The target was GrdX, a protein from Bacillota. Its binding site combined a helical surface, partly hydrophobic, with neighbouring loops rich in polar and charged side chains.

Target sequence: MRYITIVSNNPTVELTSTDIHVTDYGVVPVLERVRDLVHLGHHLLTHPFAGSVKPNENPFRSVVVTKGDLGVDYQSVQIAEGCLEVARRMVKERPYRDFPTQAIKDLQLIDKSLLDSGLESLRMAGKL

Starting minibinder, 63 residues: NDELYLALVRVIYDRHDGDVDLVASFILEQGMPLAQRRRFVEIAEGYIKDPKSQEILRRRLLN

The binder's first helix laid Leu4, Ala7, Leu8 and Val11 around target Ile110, while its Arg10 formed a salt bridge with target Asp106. Further along, binder Arg15 reached the target's loop residues Glu57 and Arg97. From the second helix, Phe26 and Gln30 met the target loop containing Ser52. All structures and binding effects described here were computed, and none was measured.

Each round was compared with the baseline, the best design up to that point.

## Round 1: Val11→Leu

Val11→Leu was predicted to weaken binding. In the first helix, valine had nestled against target Asp106, Leu107 and Ile110, whereas the leucine variant could not be placed reliably on the target. Leucine is also hydrophobic but reaches further, so it may have overfilled the space. Val11 stayed.

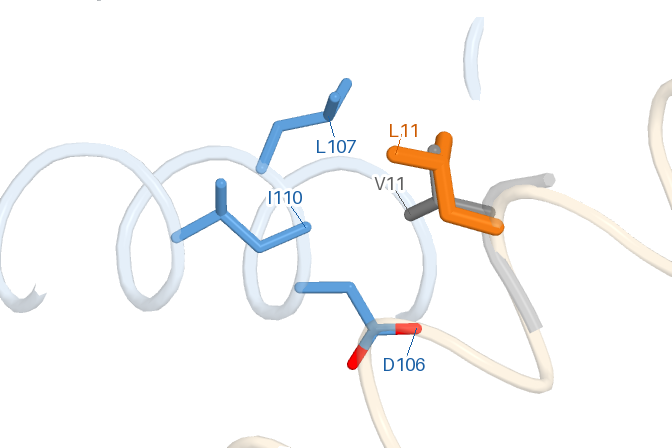
Val11→Leu beside target Asp106, Leu107 and Ile110, with the old side chain in gray, the new one in orange and target residues in blue. Only one of the repeated predictions is pictured each time, with dashes for its possible hydrogen bonds; the text follows the consensus of the predictions, so the two can differ.

## Round 2: Ala7→Asp

With Ala7→Asp, predicted binding was reduced. Alanine's methyl group had rested on target Asp106 and Ile110, and the variant had no dependable bound arrangement. A carboxylate here would probably face both repulsion from Asp106 and the cost of shedding water beside Ile110. Alanine was kept.

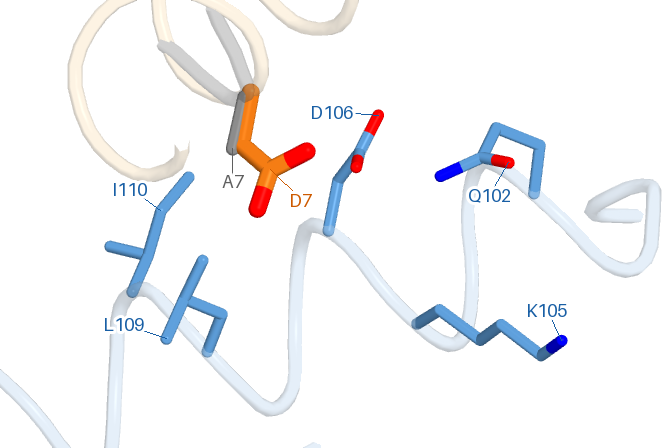
Ala7→Asp laid onto the earlier design's pose, near target Asp106, Leu109 and Ile110.

## Round 3: Arg15→Trp

Arg15→Trp was expected to enhance affinity. Arginine had hydrogen-bonded to the backbone of target Glu57, but lay close to the like charge of target Arg97. Tryptophan hydrogen-bonded to Glu57, lay against both residues and preserved the binder's backbone hydrogen bond to Arg97. Exchanging repulsion for packing plausibly helped in this setting, and Trp15 entered the baseline.

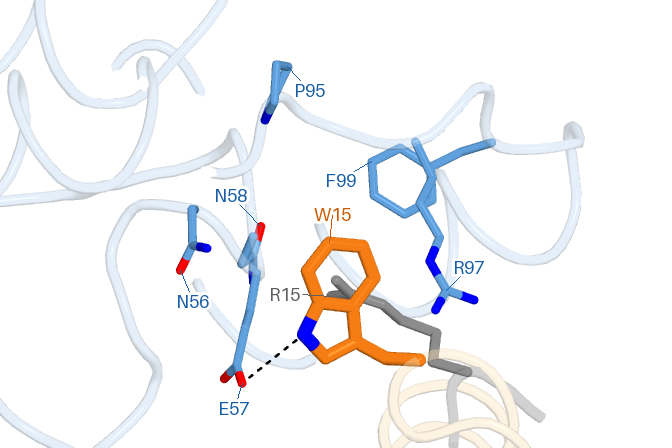
Arg15→Trp among target Glu57, Pro95, Arg97 and Phe99.

## Round 4: Trp15→Phe

After Trp15→Phe, the modelled interface improved. Phenylalanine gave up the hydrogen bond to target Glu57, retained the packing and backbone bond with target Arg97, and reached target Phe99. The smaller ring may have fitted well enough to outweigh the lost bond. Phe15 was carried forward.

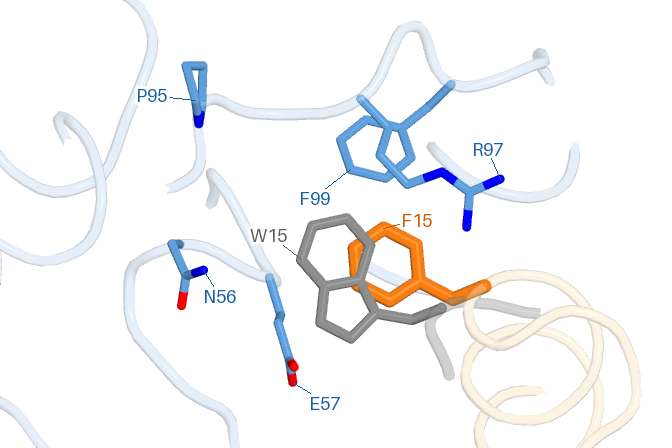
Trp15→Phe with target Glu57, Arg97 and Phe99.

## Round 5: Leu8→Phe

The Leu8→Phe variant was expected to be a weaker binder. Both side chains leaned on target Ile110 from the first helix, so the contacts did not explain the difference. The baseline retained Leu8.

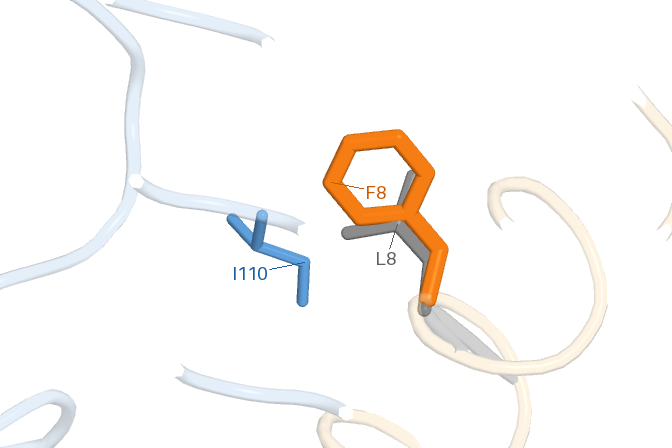
Leu8→Phe next to target Ile110.

## Round 6: Ala7→Asn

Ala7→Asn was predicted to weaken binding greatly. Alanine's fit against target Asp106 and Ile110 gave way to an uncertain placement of the binder. Because asparagine is neutral and similar in size to aspartate, charge alone seemed unlikely to account for both results; bulk or polarity was a likelier shared cause. Ala7 remained.

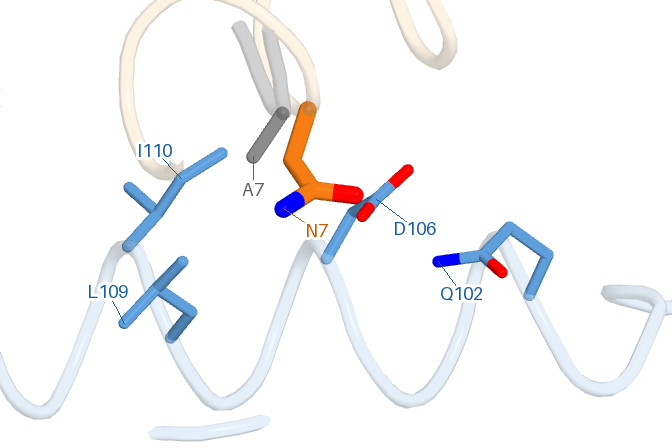
Ala7→Asn superimposed on the earlier design's pose, beside target Asp106, Leu109 and Ile110.

## Round 7: Leu4→Tyr + Phe26→Gln

With Leu4→Tyr + Phe26→Gln, predicted binding was greatly improved. In the first helix, Tyr4 kept leucine's contacts with target Ile110 and Ser113 and extended to Leu114. In the second, Phe26 had simply rested on target Ser52, whereas Gln26 hydrogen-bonded to that residue's backbone and to target Glu57, and lay against target Lys54.

Elsewhere, binder Ile12 met target Val53, and the backbones of binder Asp14 and Phe15 gained hydrogen bonds to target Arg97 and Arg94, respectively. Some packing on target Phe99, Gln102 and Asp106 was lost. A broad ring on the helical surface and an amide beside the polar loop both made chemical sense, but their contributions could not be separated. Both joined the baseline.

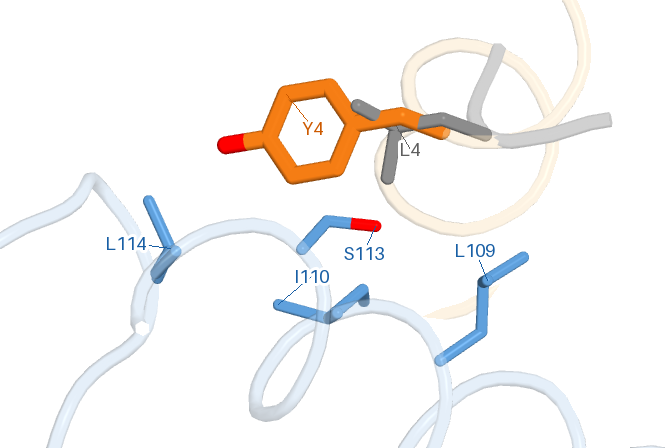
Leu4→Tyr with target Leu109, Ile110, Ser113 and Leu114.

## Round 8: Glu3→Pro + Phe15→Tyr

Glu3→Pro + Phe15→Tyr was expected to reduce affinity sharply. Position 3 only grazed target Leu109 before and after. Phe15 had contacted target Glu57 and Arg94 and bonded through its backbone to Arg94 and Arg97, but Tyr15 merely brushed Arg97. The salt bridge from binder Asp17 to Arg97 also disappeared. The added hydroxyl may have been hard to accommodate, or proline may have altered the start of the helix. Neither mutation was kept.

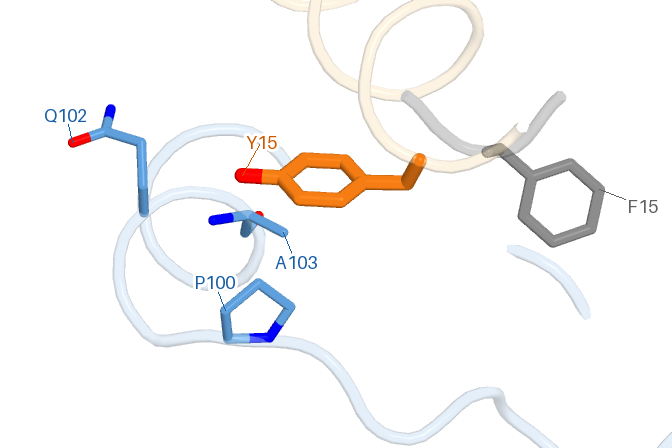
Phe15→Tyr, with the old binder laid onto the new pose, near target Pro100, Gln102 and Ala103.

## Round 9: Glu3→Ala

Glu3→Ala left predicted binding essentially unchanged. Alanine, like glutamate, made only glancing contact with target Leu109, suggesting that this side chain at the rim contributed little. The baseline kept Glu3.

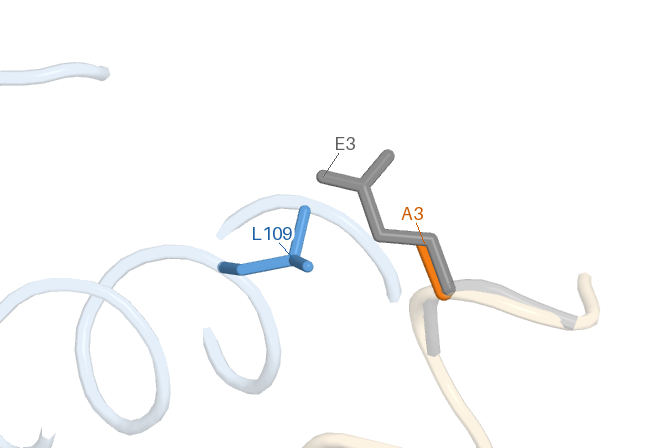
Glu3→Ala beside target Leu109.

## Round 10: Tyr4→Phe

For Tyr4→Phe, expected affinity was about the same. Either ring covered target Ile110, Ser113 and Leu114. Since the two differ only by a hydroxyl, the ring appeared to be the useful part of the side chain. Tyr4 stayed in place.

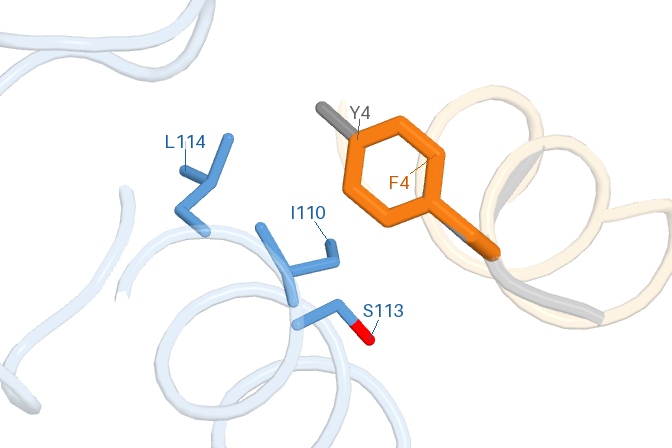
Tyr4→Phe against target Ile110, Ser113 and Leu114.

## Round 11: Ile12→Arg + Ile27→Gly

Under Ile12→Arg + Ile27→Gly, the modelled interface deteriorated markedly. Ile12 had rested on target Val53; arginine instead bonded to the backbone of target Ser52 and formed a salt bridge with target Glu57. Binder Gln26 lost its hydrogen bonds to those same partners, and position 27 lost its faint contact with Ser52.

Arginine may thus have displaced existing bonds, while flexible glycine may have destabilized the second helix. The pair was dropped.

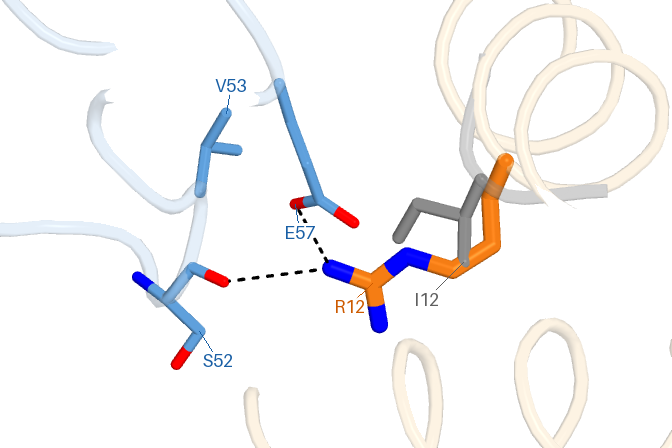
Ile12→Arg with target Ser52, Val53 and Glu57.

## Round 12: Ala7→Pro

Ala7→Pro was expected to give a much weaker binder. Proline still sat against target Asp106 and Ile110, but binder Asp14 and Phe15 lost their backbone hydrogen bonds to target Arg97. Proline lacks the amide hydrogen that a helix needs, so a distortion may have spread along the chain. Alanine was retained.

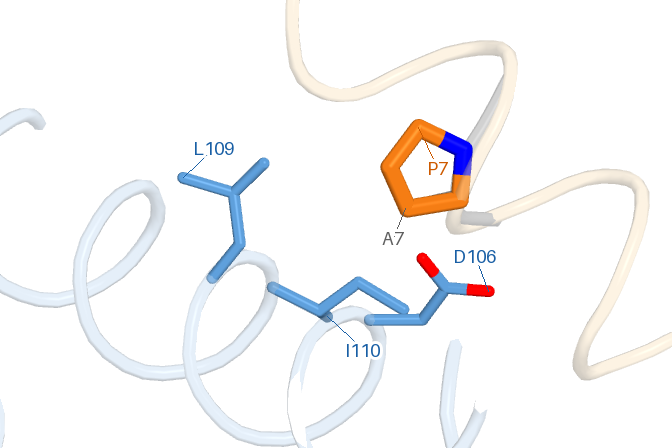
Ala7→Pro near target Asp106, Leu109 and Ile110.

## Round 13: Tyr4→Lys

Tyr4→Lys was predicted to weaken binding substantially. Where the ring had covered target Ile110, Ser113 and Leu114, lysine only skimmed Leu109, Ser113 and Leu114. A flexible, charged chain probably suited this largely hydrophobic patch poorly, and a new salt bridge from binder Glu29 to target Lys54 did not compensate. Tyr4 remained.

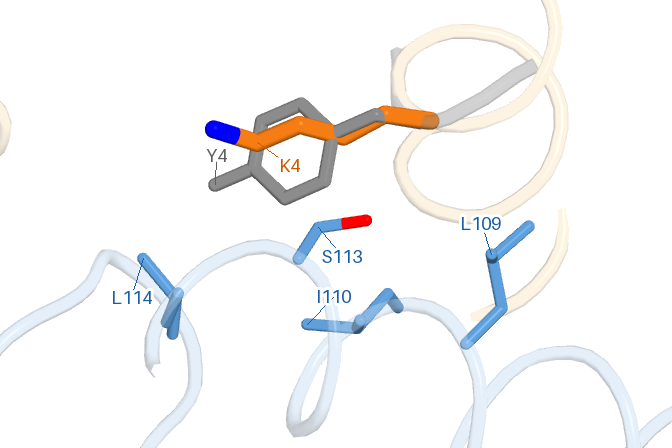
Tyr4→Lys alongside target Leu109, Ile110, Ser113 and Leu114.

## Round 14: Tyr4→Asn + His16→Asp

With Tyr4→Asn + His16→Asp, predicted binding was strongly reduced. Tyr4 had lain across the target helix and His16 had lightly touched target Glu57, but the variant yielded no trustworthy pose. Loss of the ring, an acid placed near Glu57, or both could have been responsible. The baseline stood.

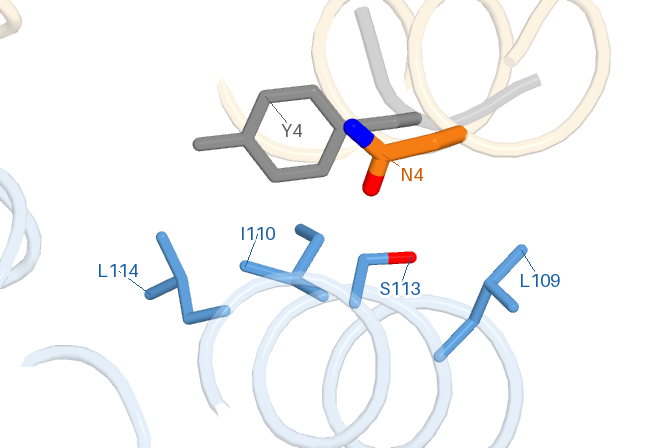
Tyr4→Asn with target Ile110, Ser113 and Leu114.

## Round 15: Gln30→Ser

Gln30→Ser was predicted to strengthen binding. From the second helix, glutamine had hydrogen-bonded to the backbone of target Ser52 and Val53; serine bonded to Ser52 and stayed snug against it. Binder Leu8 now reached Ser52 too, and Phe15 settled on target Arg97, although Gln26 left target Lys54. The shorter side chain may have let the binder sit closer to the loop. Ser30 was adopted.

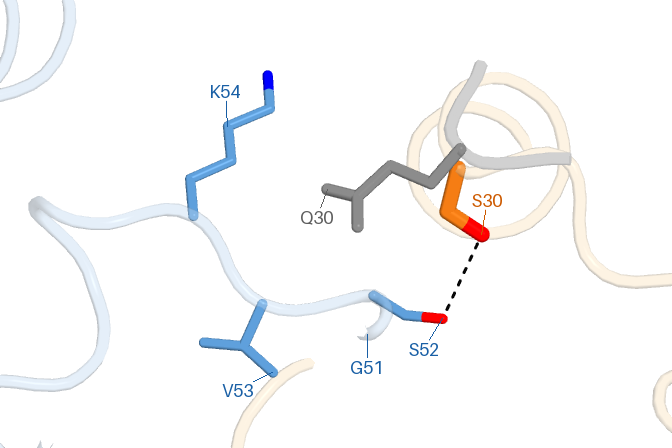
Gln30→Ser beside target Gly51, Ser52, Val53 and Lys54.

## Round 16: Ile12→Leu + Phe15→Arg

Ile12→Leu + Phe15→Arg was expected to enhance affinity. Leu12 touched target Val53 more lightly than isoleucine had. Arg15 gave up phenylalanine's packing on target Arg94 and Arg97 and the backbone bond to Arg97, but formed a salt bridge with target Glu57, despite lying near the positive Arg94.

The starting arginine, replaced in round 3, had lacked this bridge. The changed surroundings may have let it pair with Glu57, although its effect could not be separated from that of Leu12. Both mutations were carried forward.

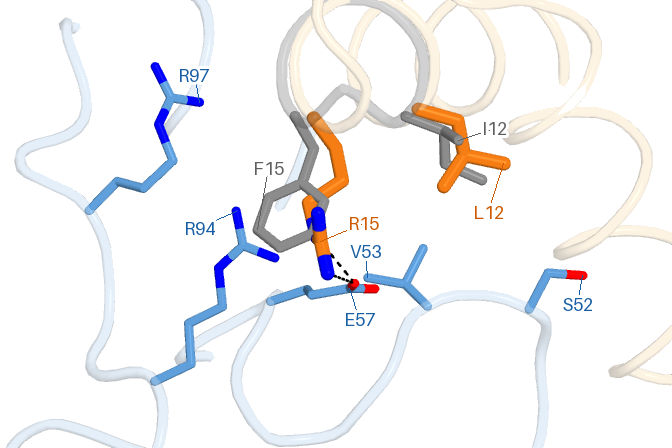
Ile12→Leu + Phe15→Arg among target Val53, Glu57, Arg94 and Arg97.

## Round 17: Ala7→Tyr

Ala7→Tyr was expected to reduce affinity severely. Alanine had tucked against target Asp106 and Ile110, and no convincing complex emerged with tyrosine. The large ring probably could not fit between the binder and target helices. Ala7 was kept.

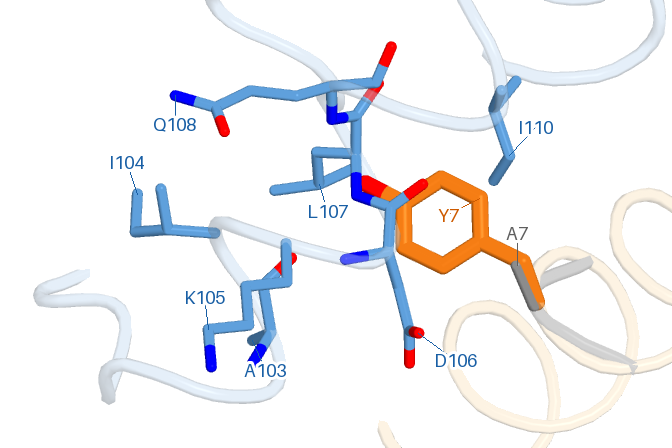
Ala7→Tyr overlaid on the earlier design's pose, with target Ala103, Asp106, Leu107 and Ile110.

## The resulting design

The best design overall was the baseline from round 16, predicted to bind far more strongly than the start. Its net mutations were Leu4→Tyr + Ile12→Leu + Phe26→Gln + Gln30→Ser, and its interface was modelled with confidence.

Final sequence: NDEYYLALVRVLYDRHDGDVDLVASQILESGMPLAQRRRFVEIAEGYIKDPKSQEILRRRLLN

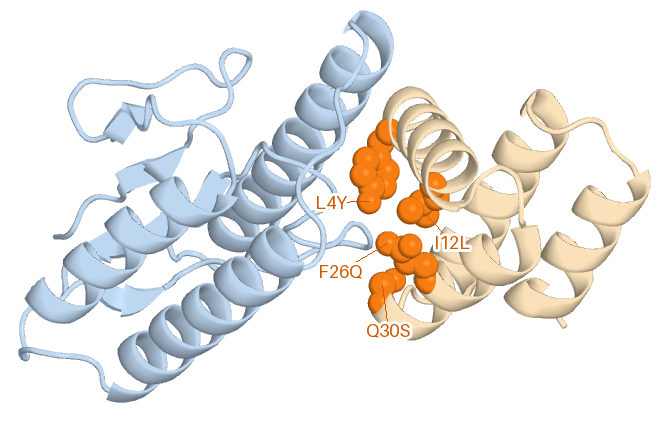
The whole final complex, with the target in pale blue, the binder in pale orange and side chains that differ from the start as orange spheres.

## What GrdX wanted from a binder

Against the target helix around Ile110, the predictions favored closely fitted hydrophobic side chains: an aromatic ring at binder position 4, either tyrosine or phenylalanine, alanine at 7, and valine over leucine at 11. Leucine was preferred to phenylalanine at 8. Binder Arg10 and Asp14 formed salt bridges with target Asp106 and Arg97 in the final model, though neither was varied.

At the target loops around Ser52 and Glu57, the predictions favored polar partners: serine at binder position 30, glutamine at 26 (introduced with Tyr4) and arginine at 15 (restored with Leu12). Position 15 appeared to depend on its surroundings, since tryptophan and phenylalanine had outranked arginine in the starting design.

The predictions argued against larger, polar or helix-breaking residues at position 7, and against lysine in place of the ring at 4. Pro3 with Tyr15, Arg12 with Gly27, and Asn4 with Asp16 were also strongly disfavored, though each was assessed only as a pair.